# A nanobody against an acyl carrier protein

The target, an acyl carrier protein from an unclassified Kitasatospora: MATTTEHGPVVADIIGIFADILDADGEISPDSDFFESGGNSVLAGVLVAKLQKAFQAKVTIREVFAASTPAQLADVVVARAAAPR

The starting nanobody, our binder: DVQLQESGGGSVQAGGSLTLSCTASGLLIRLNLMGWYRQAPGKERELIATISAIGRTDYKDSVQGRFIITRDNTGDNTKSTVTLQMNRLKPEDTAVYYCNTQNFRTGENTWGQGTRVTVSS

Predicted starting complex, target first:
């Protein structure tokens, strides 16, 4: 378990989700772009569904296209998890 | 403010099992990394198991395969329940066990008051 700075535990979780979805042969880092790492629009839909379920956060597919790394997406996830349900 | 309440400690014979529970409350606590630490007499407090918001677990080698951490984040985002199932207990597992939460934003750790586990030969 690594000590991290901002949103570290959330970033680590998203890295794991990326790796699972992409069946990653390579390392996923906080800065790995989902689409450059083998993702596509179909897999982005899977990613959205997993994020929504895992964090109870209404993350949209548009937001995944705009914030496509684990570090960027962590900010989105935290913001959406803070919103009232 | 974060509040942690442990329960389930007690005495068992070696080879036995115990289940510890922690009810945690706090703003957005379901995003926090949760875990268990323990402190044996005369030793420093040590991290033994963690579980992330999505259920990703990590264990210290000495408890791997014997202890199981689980987490229930159902309900609103201000509550989390974490459970530590301890199997095949050994006398060296005797310690005060502390529930822990690590703030997802800052990395700051908070511990509960602790629950005592005693394992007799």
């Amino acid at each position: 378990m690594a000590t991290t700075t901002e949103h570290g535990p959330v970033v680590a979780d998203i890295i794991g989700i990326f790796a699972d979805i992409l069946d990653a042969d390579g390392e996923i880092s906080p800065d790995s772009d989902f689409f450059e790492s083998g993702g596509n629009s179909v897999l982005a839909g899977v990613l959205v569904a997993k994020l929504q379920k895992a964090f109870q956060a209404k993350v949209t597919i548009r937001e995944v296209f705009a914030a496509s790394t684990p570090a960027q997406l962590a900010d989105v996830v935290v913001a959406r998890a803070a919103a009232p349900r | 403010d974060v509040q942690l309440q442990e329960s389930g400690g007690g005495s068992v014979q070696a080879g036995g099992s115990l289940t510890l529970s922690c009810t945690a409350s706090g703003l957005l606590i379901r995003l926090n990394l949760m875990g268990w630490y323990r402190q044996a007499p005369g030793k420093e407090r040590e991290l033994i198991a963690t579980i992330s918001a999505i259920g990703r677990t990590d264990y210290k080698d000495s408890v791997q395969g014997r202890f199981i951490i689980t987490r229930d984040n159902t309900g609103d985002n201000t509550k989390s329940t974490v459970t530590l199932q301890m199997n095949r207990l050994k006398p060296e597992d005797t310690a005060v066990y502390y529930c822990n939460t690590q703030n997802f934003r800052t990395g700051e750790n908070t511990w509960g008051q602790g629950t005592r586990v005693t394992v007799s030969s």

The site combines a helical surface of the target with part of its N-terminal tail. At the start, the binder's CDR1 lies against target Phe55, Val78, Ala81 and Ala82, CDR2 meets the region around Asp13, and CDR3 reaches His7 and Val10. Residues are numbered sequentially along each chain, not by an antibody scheme. Every structure and every effect on binding described here comes from computation, not experiment.

## CDR1 and CDR2 against the helices

In terms of predicted binding, Arg56→Pro makes the binder inferior to the running best, here the starting design. In CDR2, Arg56 forms a salt bridge with target Asp13 and leans on Ala12, whereas the mutant cannot be placed reliably. Proline removes the charge and constrains the backbone, and either change could be responsible.

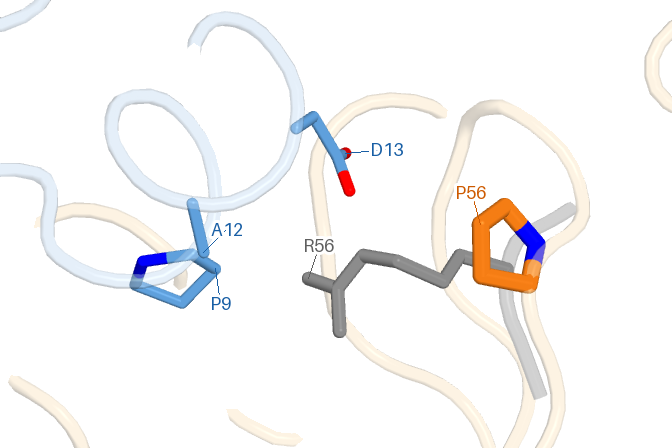
Arg56→Pro near target Pro9, Ala12 and Asp13, with the old side chain gray, the new one orange and target residues blue. These views use one predicted model apiece and draw its polar contacts as dashes; a bond that most other predictions lack is treated as absent in the text.

With Leu31→Pro, the binder is predicted to hold the target about as firmly. This CDR1 leucine touches target Phe55, Val78 and Ala81, while proline reaches only Phe55. The binder shifts: its Arg30 leaves target Gln56 and its Ile54 leaves Ala54, but its Asn77, Phe104 and Arg105 gain contacts with Gln56, Ala81 and Val78, respectively. Gains and losses may cancel, and Leu31 stays.

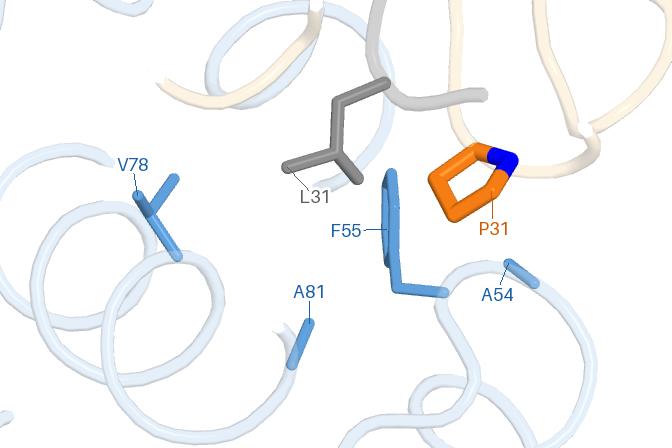
Leu31→Pro with target Ala54, Phe55, Val78 and Ala81.

Once Thr50→Val is made, the binder is expected to grip the target more loosely than the running best does. Thr50 in CDR2 has no lasting target contact, and the mutant has no dependable pose, so contacts do not explain the result. Valine has nearly the same shape but lacks the hydroxyl, which might matter within the nanobody itself.

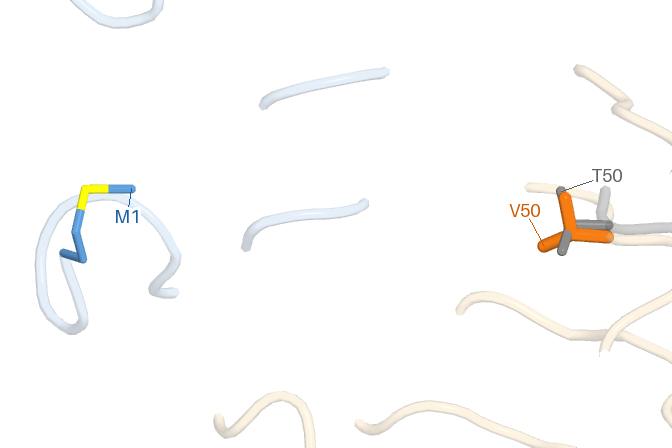
Thr50→Val with target Met1.

With Leu28→Arg, the modelled complex seems more loosely bound. Leu28 in CDR1 rests against target Ala82, and with arginine the binder's placement becomes uncertain. A charged side chain is probably a poor partner for this small nonpolar patch. The starting design remains the running best.

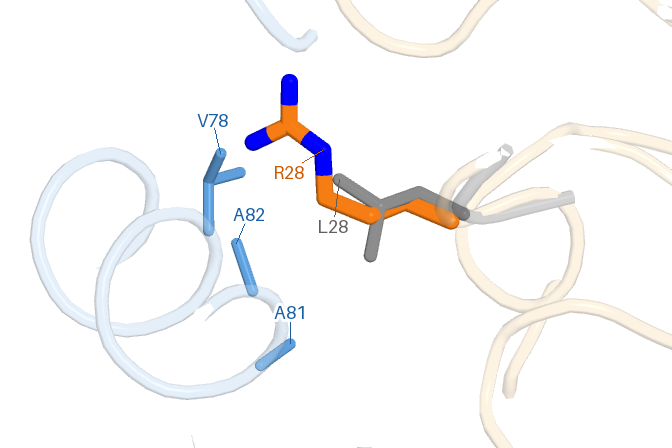
Leu28→Arg with target Val78, Ala81 and Ala82.

## CDR3, the N-terminal tail and the flanking contacts

For predicted binding, Phe104→Asn makes the binder superior to the running best. In CDR3, Phe104 touches target His7, Val10 and Val78 and forms a backbone-to-backbone hydrogen bond with His7. Asn104 makes that kind of bond with Val10 instead. The pose shifts, bringing binder Leu31 against Val10, and binder Leu47 and Asp58 against target Met1. Giving up the ring apparently lets the nanobody settle into a more favorable position, and this mutant becomes the running best.

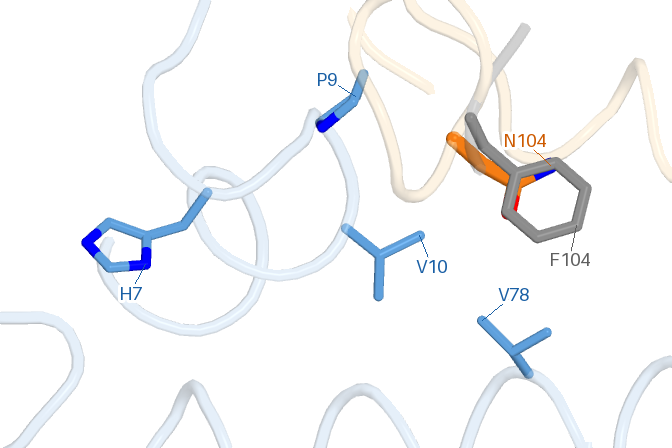
Phe104→Asn with target His7, Pro9, Val10 and Val78.

With Leu28→Gly, the binder is predicted to hold the target far less firmly. Leu28 now covers both target Ala81 and Ala82, while the glycine mutant finds no convincing pose. Glycine removes the side chain and makes the loop more flexible. Together with the arginine result, this suggests that the position needs nonpolar bulk.

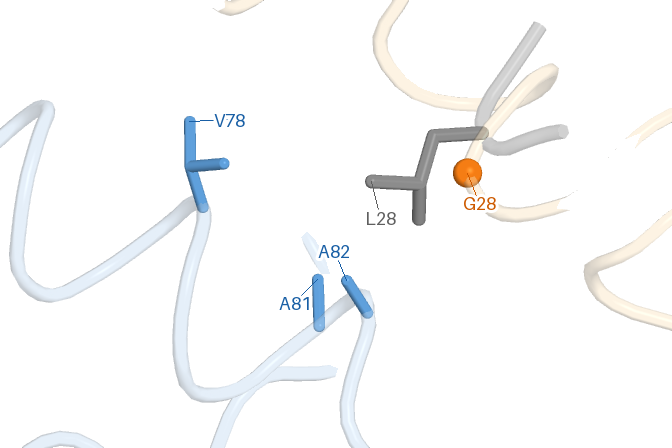
Leu28→Gly with target Val78, Ala81 and Ala82.

Once Asp58→Glu and Asn104→Ser are made together, the binder is expected to grip more loosely than the running best does. In CDR2, Asp58 lies against target Met1, whereas glutamate only grazes Met1 and Ala2. Ser104 brushes target His7 through Val10 without the backbone bond that Asn104 makes. Binder Arg105 also loses a salt bridge to target Asp75 that is present in the running best. The cost cannot be assigned to either substitution alone.

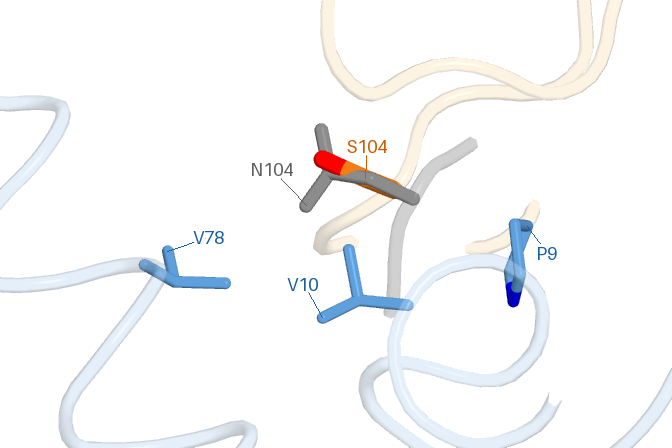
Asn104→Ser with target Pro9, Val10 and Val78.

With Gln102→His, the modelled complex seems much more loosely bound. Gln102 in CDR3 hydrogen-bonds to the backbone of target Thr3, and the mutant has no reliable placement. Histidine can also form hydrogen bonds, but its rigid ring may not reach the tail as a flexible amide does.

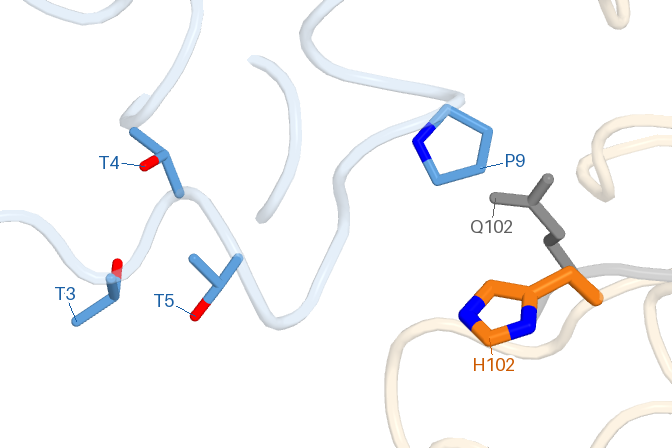
Gln102→His with target Thr3, Thr4, Thr5 and Pro9.

In terms of predicted binding, Gln102→Asp with Arg105→Leu makes the binder far inferior to the running best. The pair removes two CDR3 side chains that anchor the binder: Gln102 bonds to the target's Thr3 backbone, while Arg105 pairs with Asp75 and lies against Val78. No trustworthy pose remains. Aspartate cannot donate a hydrogen bond as glutamine can, and leucine cannot form a salt bridge, so both may contribute.

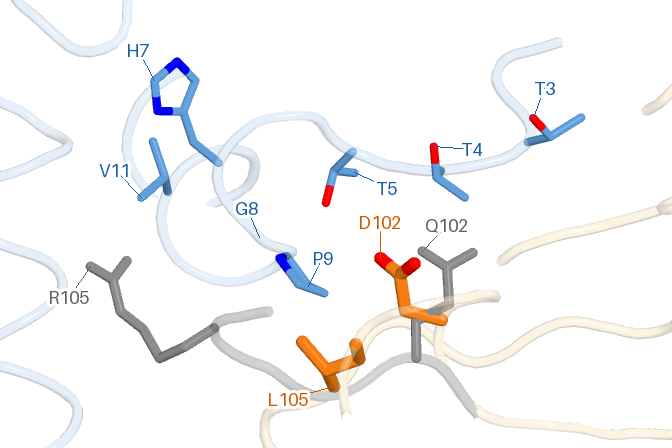
Arg105→Leu and Gln102→Asp, laid onto the earlier design's pose, with target Thr3, Thr4, Thr5, His7, Gly8, Pro9 and Val11.

With Asn109→Tyr, the binder is predicted to hold the target less firmly. Neither side chain at this CDR3 position keeps a steady contact with the target. Elsewhere, binder Gln102 gains contact with target Pro9, but Leu31 leaves Ala81 and the Arg105 salt bridge to Asp75 breaks. The effect is probably indirect, perhaps through the shape of the loop.

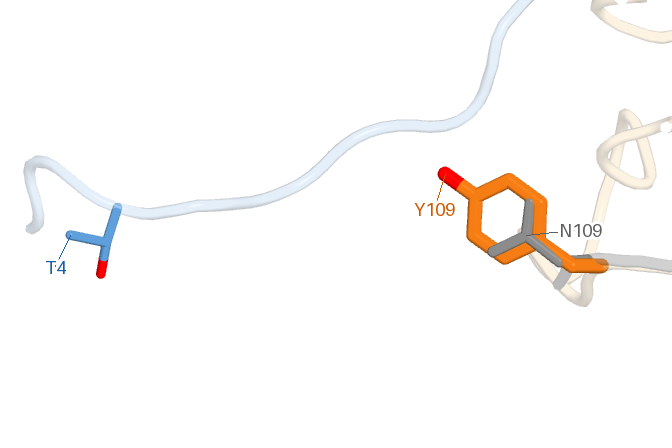
Asn109→Tyr with target Thr4.

Once Leu31→Met and Asp58→Asn are made, the binder is expected to grip more loosely than the running best does. Met31 keeps leucine's contacts with target Val10, Val78 and Ala81 and adds Phe55 and Val77. However, Asn58 and binder Leu47 no longer hold target Met1, and Arg105 again loses Asp75. Wider contact at one position need not improve the whole, although the two substitutions cannot be judged separately. The running best still carries only Phe104→Asn.

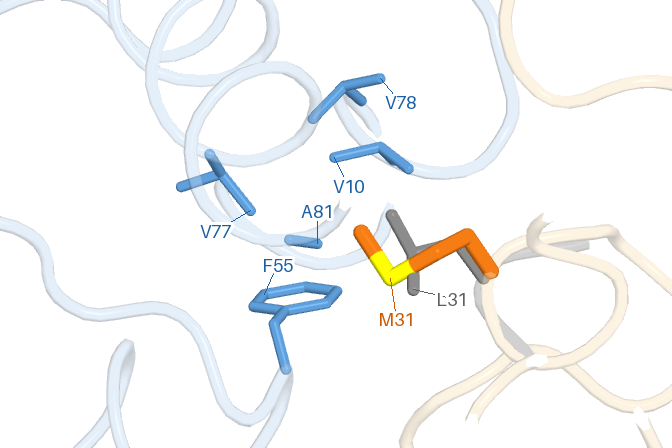
Leu31→Met with target Val10, Phe55, Val77, Val78 and Ala81.

## CDR2 beside target Phe55

With Ala53→Leu, the modelled complex seems more tightly bound. The backbone of Ala53 hydrogen-bonds to target Asp13, whereas Leu53 instead lies against target Phe55, a natural partner for a larger nonpolar side chain. Binder Ile54 gives up Phe55, and Leu31 leaves Ala81.

Three hydrogen bonds also appear: from binder Arg30 to the backbone of target Ala54, from the backbone of framework Gly75 to target Gln56, and from framework Asn77 to the backbone of target Phe55. The gain plausibly reflects both the new packing and these bonds around it. Leu53 joins the running best.

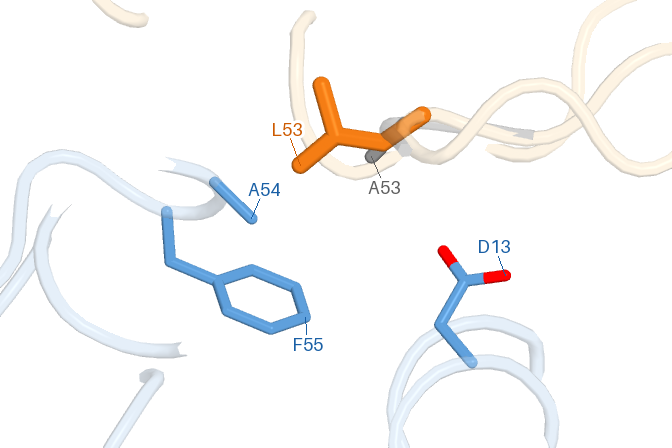
Ala53→Leu with target Asp13, Ala54 and Phe55.

## CDR3 beside target Pro9 and Val10

For predicted binding, Asn104→Leu makes the binder inferior to the running best. Leucine touches target His7 and Val78, as the original phenylalanine does, but gives up the backbone bond to Val10. Binder Asn77 also loses a hydrogen bond to the backbone of target Ala81. Nonpolar contact here appears not to make up for the arrangement that asparagine allows.

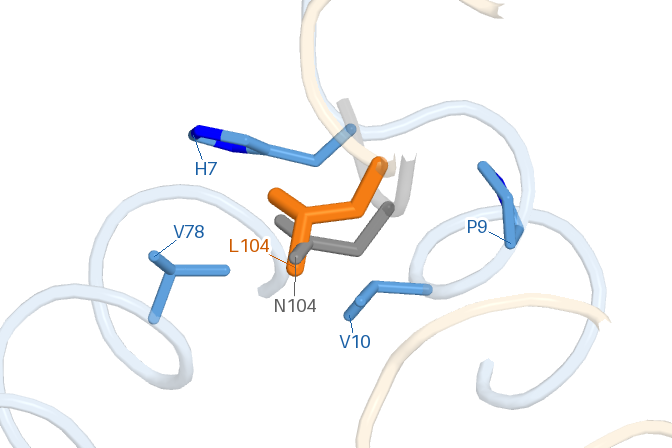
Asn104→Leu with target His7, Pro9, Val10 and Val78.

With Asn103→Asp, the binder is predicted to hold the target more firmly. Both side chains merely skim target Pro9, so direct contact does not explain the gain. Binder Asn109 acquires a hydrogen bond to the backbone of target Thr3, while Asn77 loses its bond to Ala81. The new charge may influence how CDR3 folds. Asp103 is carried forward.

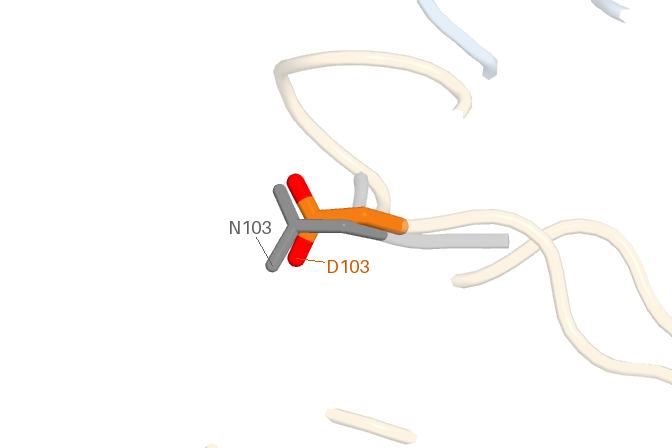
Close-up of Asn103→Asp, with no target residue near enough to be drawn.

Once Asn104→Met is made, the binder is expected to grip far more loosely than the running best does. Asparagine's backbone bond to target Val10 gives way to a complex with no well-defined pose. Phenylalanine, leucine and methionine all trail asparagine, which suggests that this position favors a compact polar residue. Being small and polar may not suffice, since the double mutant containing serine also falls short.

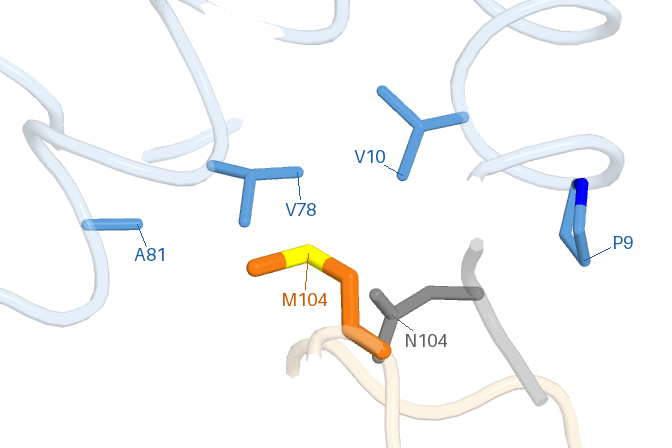
Asn104→Met with target Pro9, Val10, Val78 and Ala81.

## The margins of CDR1 and CDR2

With Ile29→Val and Arg56→Lys together, the modelled complex seems more tightly bound. Position 29 in CDR1 has no stable target contact before or after. Arg56 by now only grazes target Gly16, its early salt bridge gone, and Lys56 makes no persistent contact. Binder Asn109 loses its bond to target Thr3. The contacts do not account for the improvement, and neither substitution can be credited alone. Both are kept.

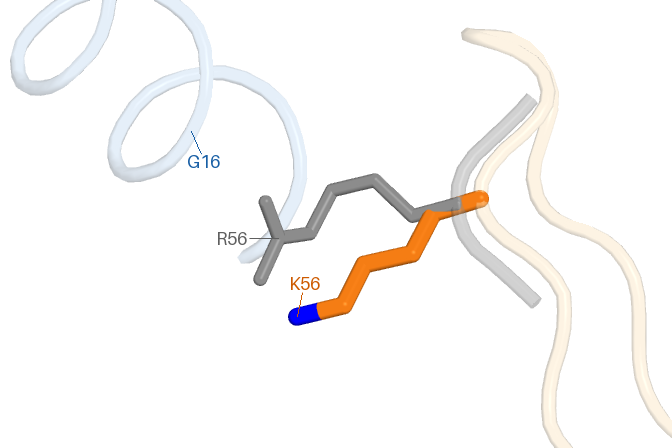
Arg56→Lys with target Gly16.

## The complete interface

This double mutant is the best design overall, carrying Ile29→Val, Ala53→Leu, Arg56→Lys, Asn103→Asp and Phe104→Asn. It is predicted to bind far better than the start, and its interface is modelled with confidence.

Its sequence: DVQLQESGGGSVQAGGSLTLSCTASGLLVRLNLMGWYRQAPGKERELIATISLIGKTDYKDSVQGRFIITRDNTGDNTKSTVTLQMNRLKPEDTAVYYCNTQDNRTGENTWGQGTRVTVSS

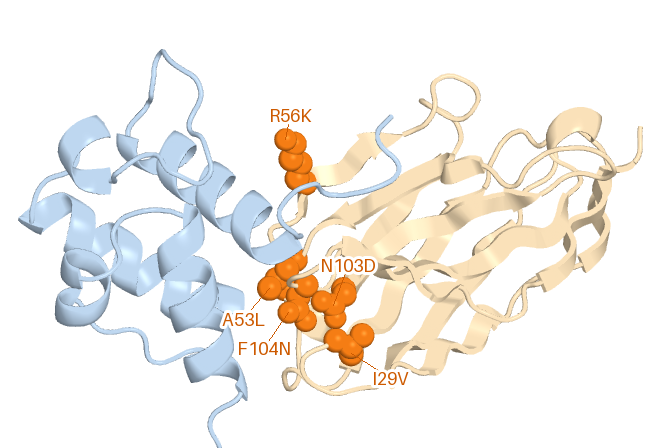
The whole final complex, with the target pale blue, the binder pale orange and side chains that differ from the start as orange spheres.

## What this target wants from a binder

On the helices, the predictions favor nonpolar side chains: binder Leu28 against target Ala81 and Ala82, Leu31 against Val10 and Phe55, Leu33 against Pro9, and Leu53 against Phe55. Position 31 tolerates proline in the starting design. Polar contacts surround this patch. Binder Ser52 bonds to target Asp13, with Ile54 alongside, while Arg30, Gly75 and Asn77 bond to the target's Ala54–Gln56 segment.

In CDR3, the predictions favor precise polar interactions. Gln102 offers a flexible amide to target Thr3 and Thr5, Asn104 keeps a backbone bond to Val10, and Arg105 pairs with Asp75 while lying against Ala74 and Val78. Binder Leu47 and Asp58 hold target Met1. Asp103 is favored, as are Val29 and Lys56 as a pair, though without a clear structural reason.

The predictions argue against arginine or glycine at binder position 28, large nonpolar residues at 104, and replacing Gln102. They also disfavor Pro56, Val50 and Tyr109, and changes that break the salt bridge between binder Arg105 and target Asp75, a loss shared by several mutants with weaker predicted binding.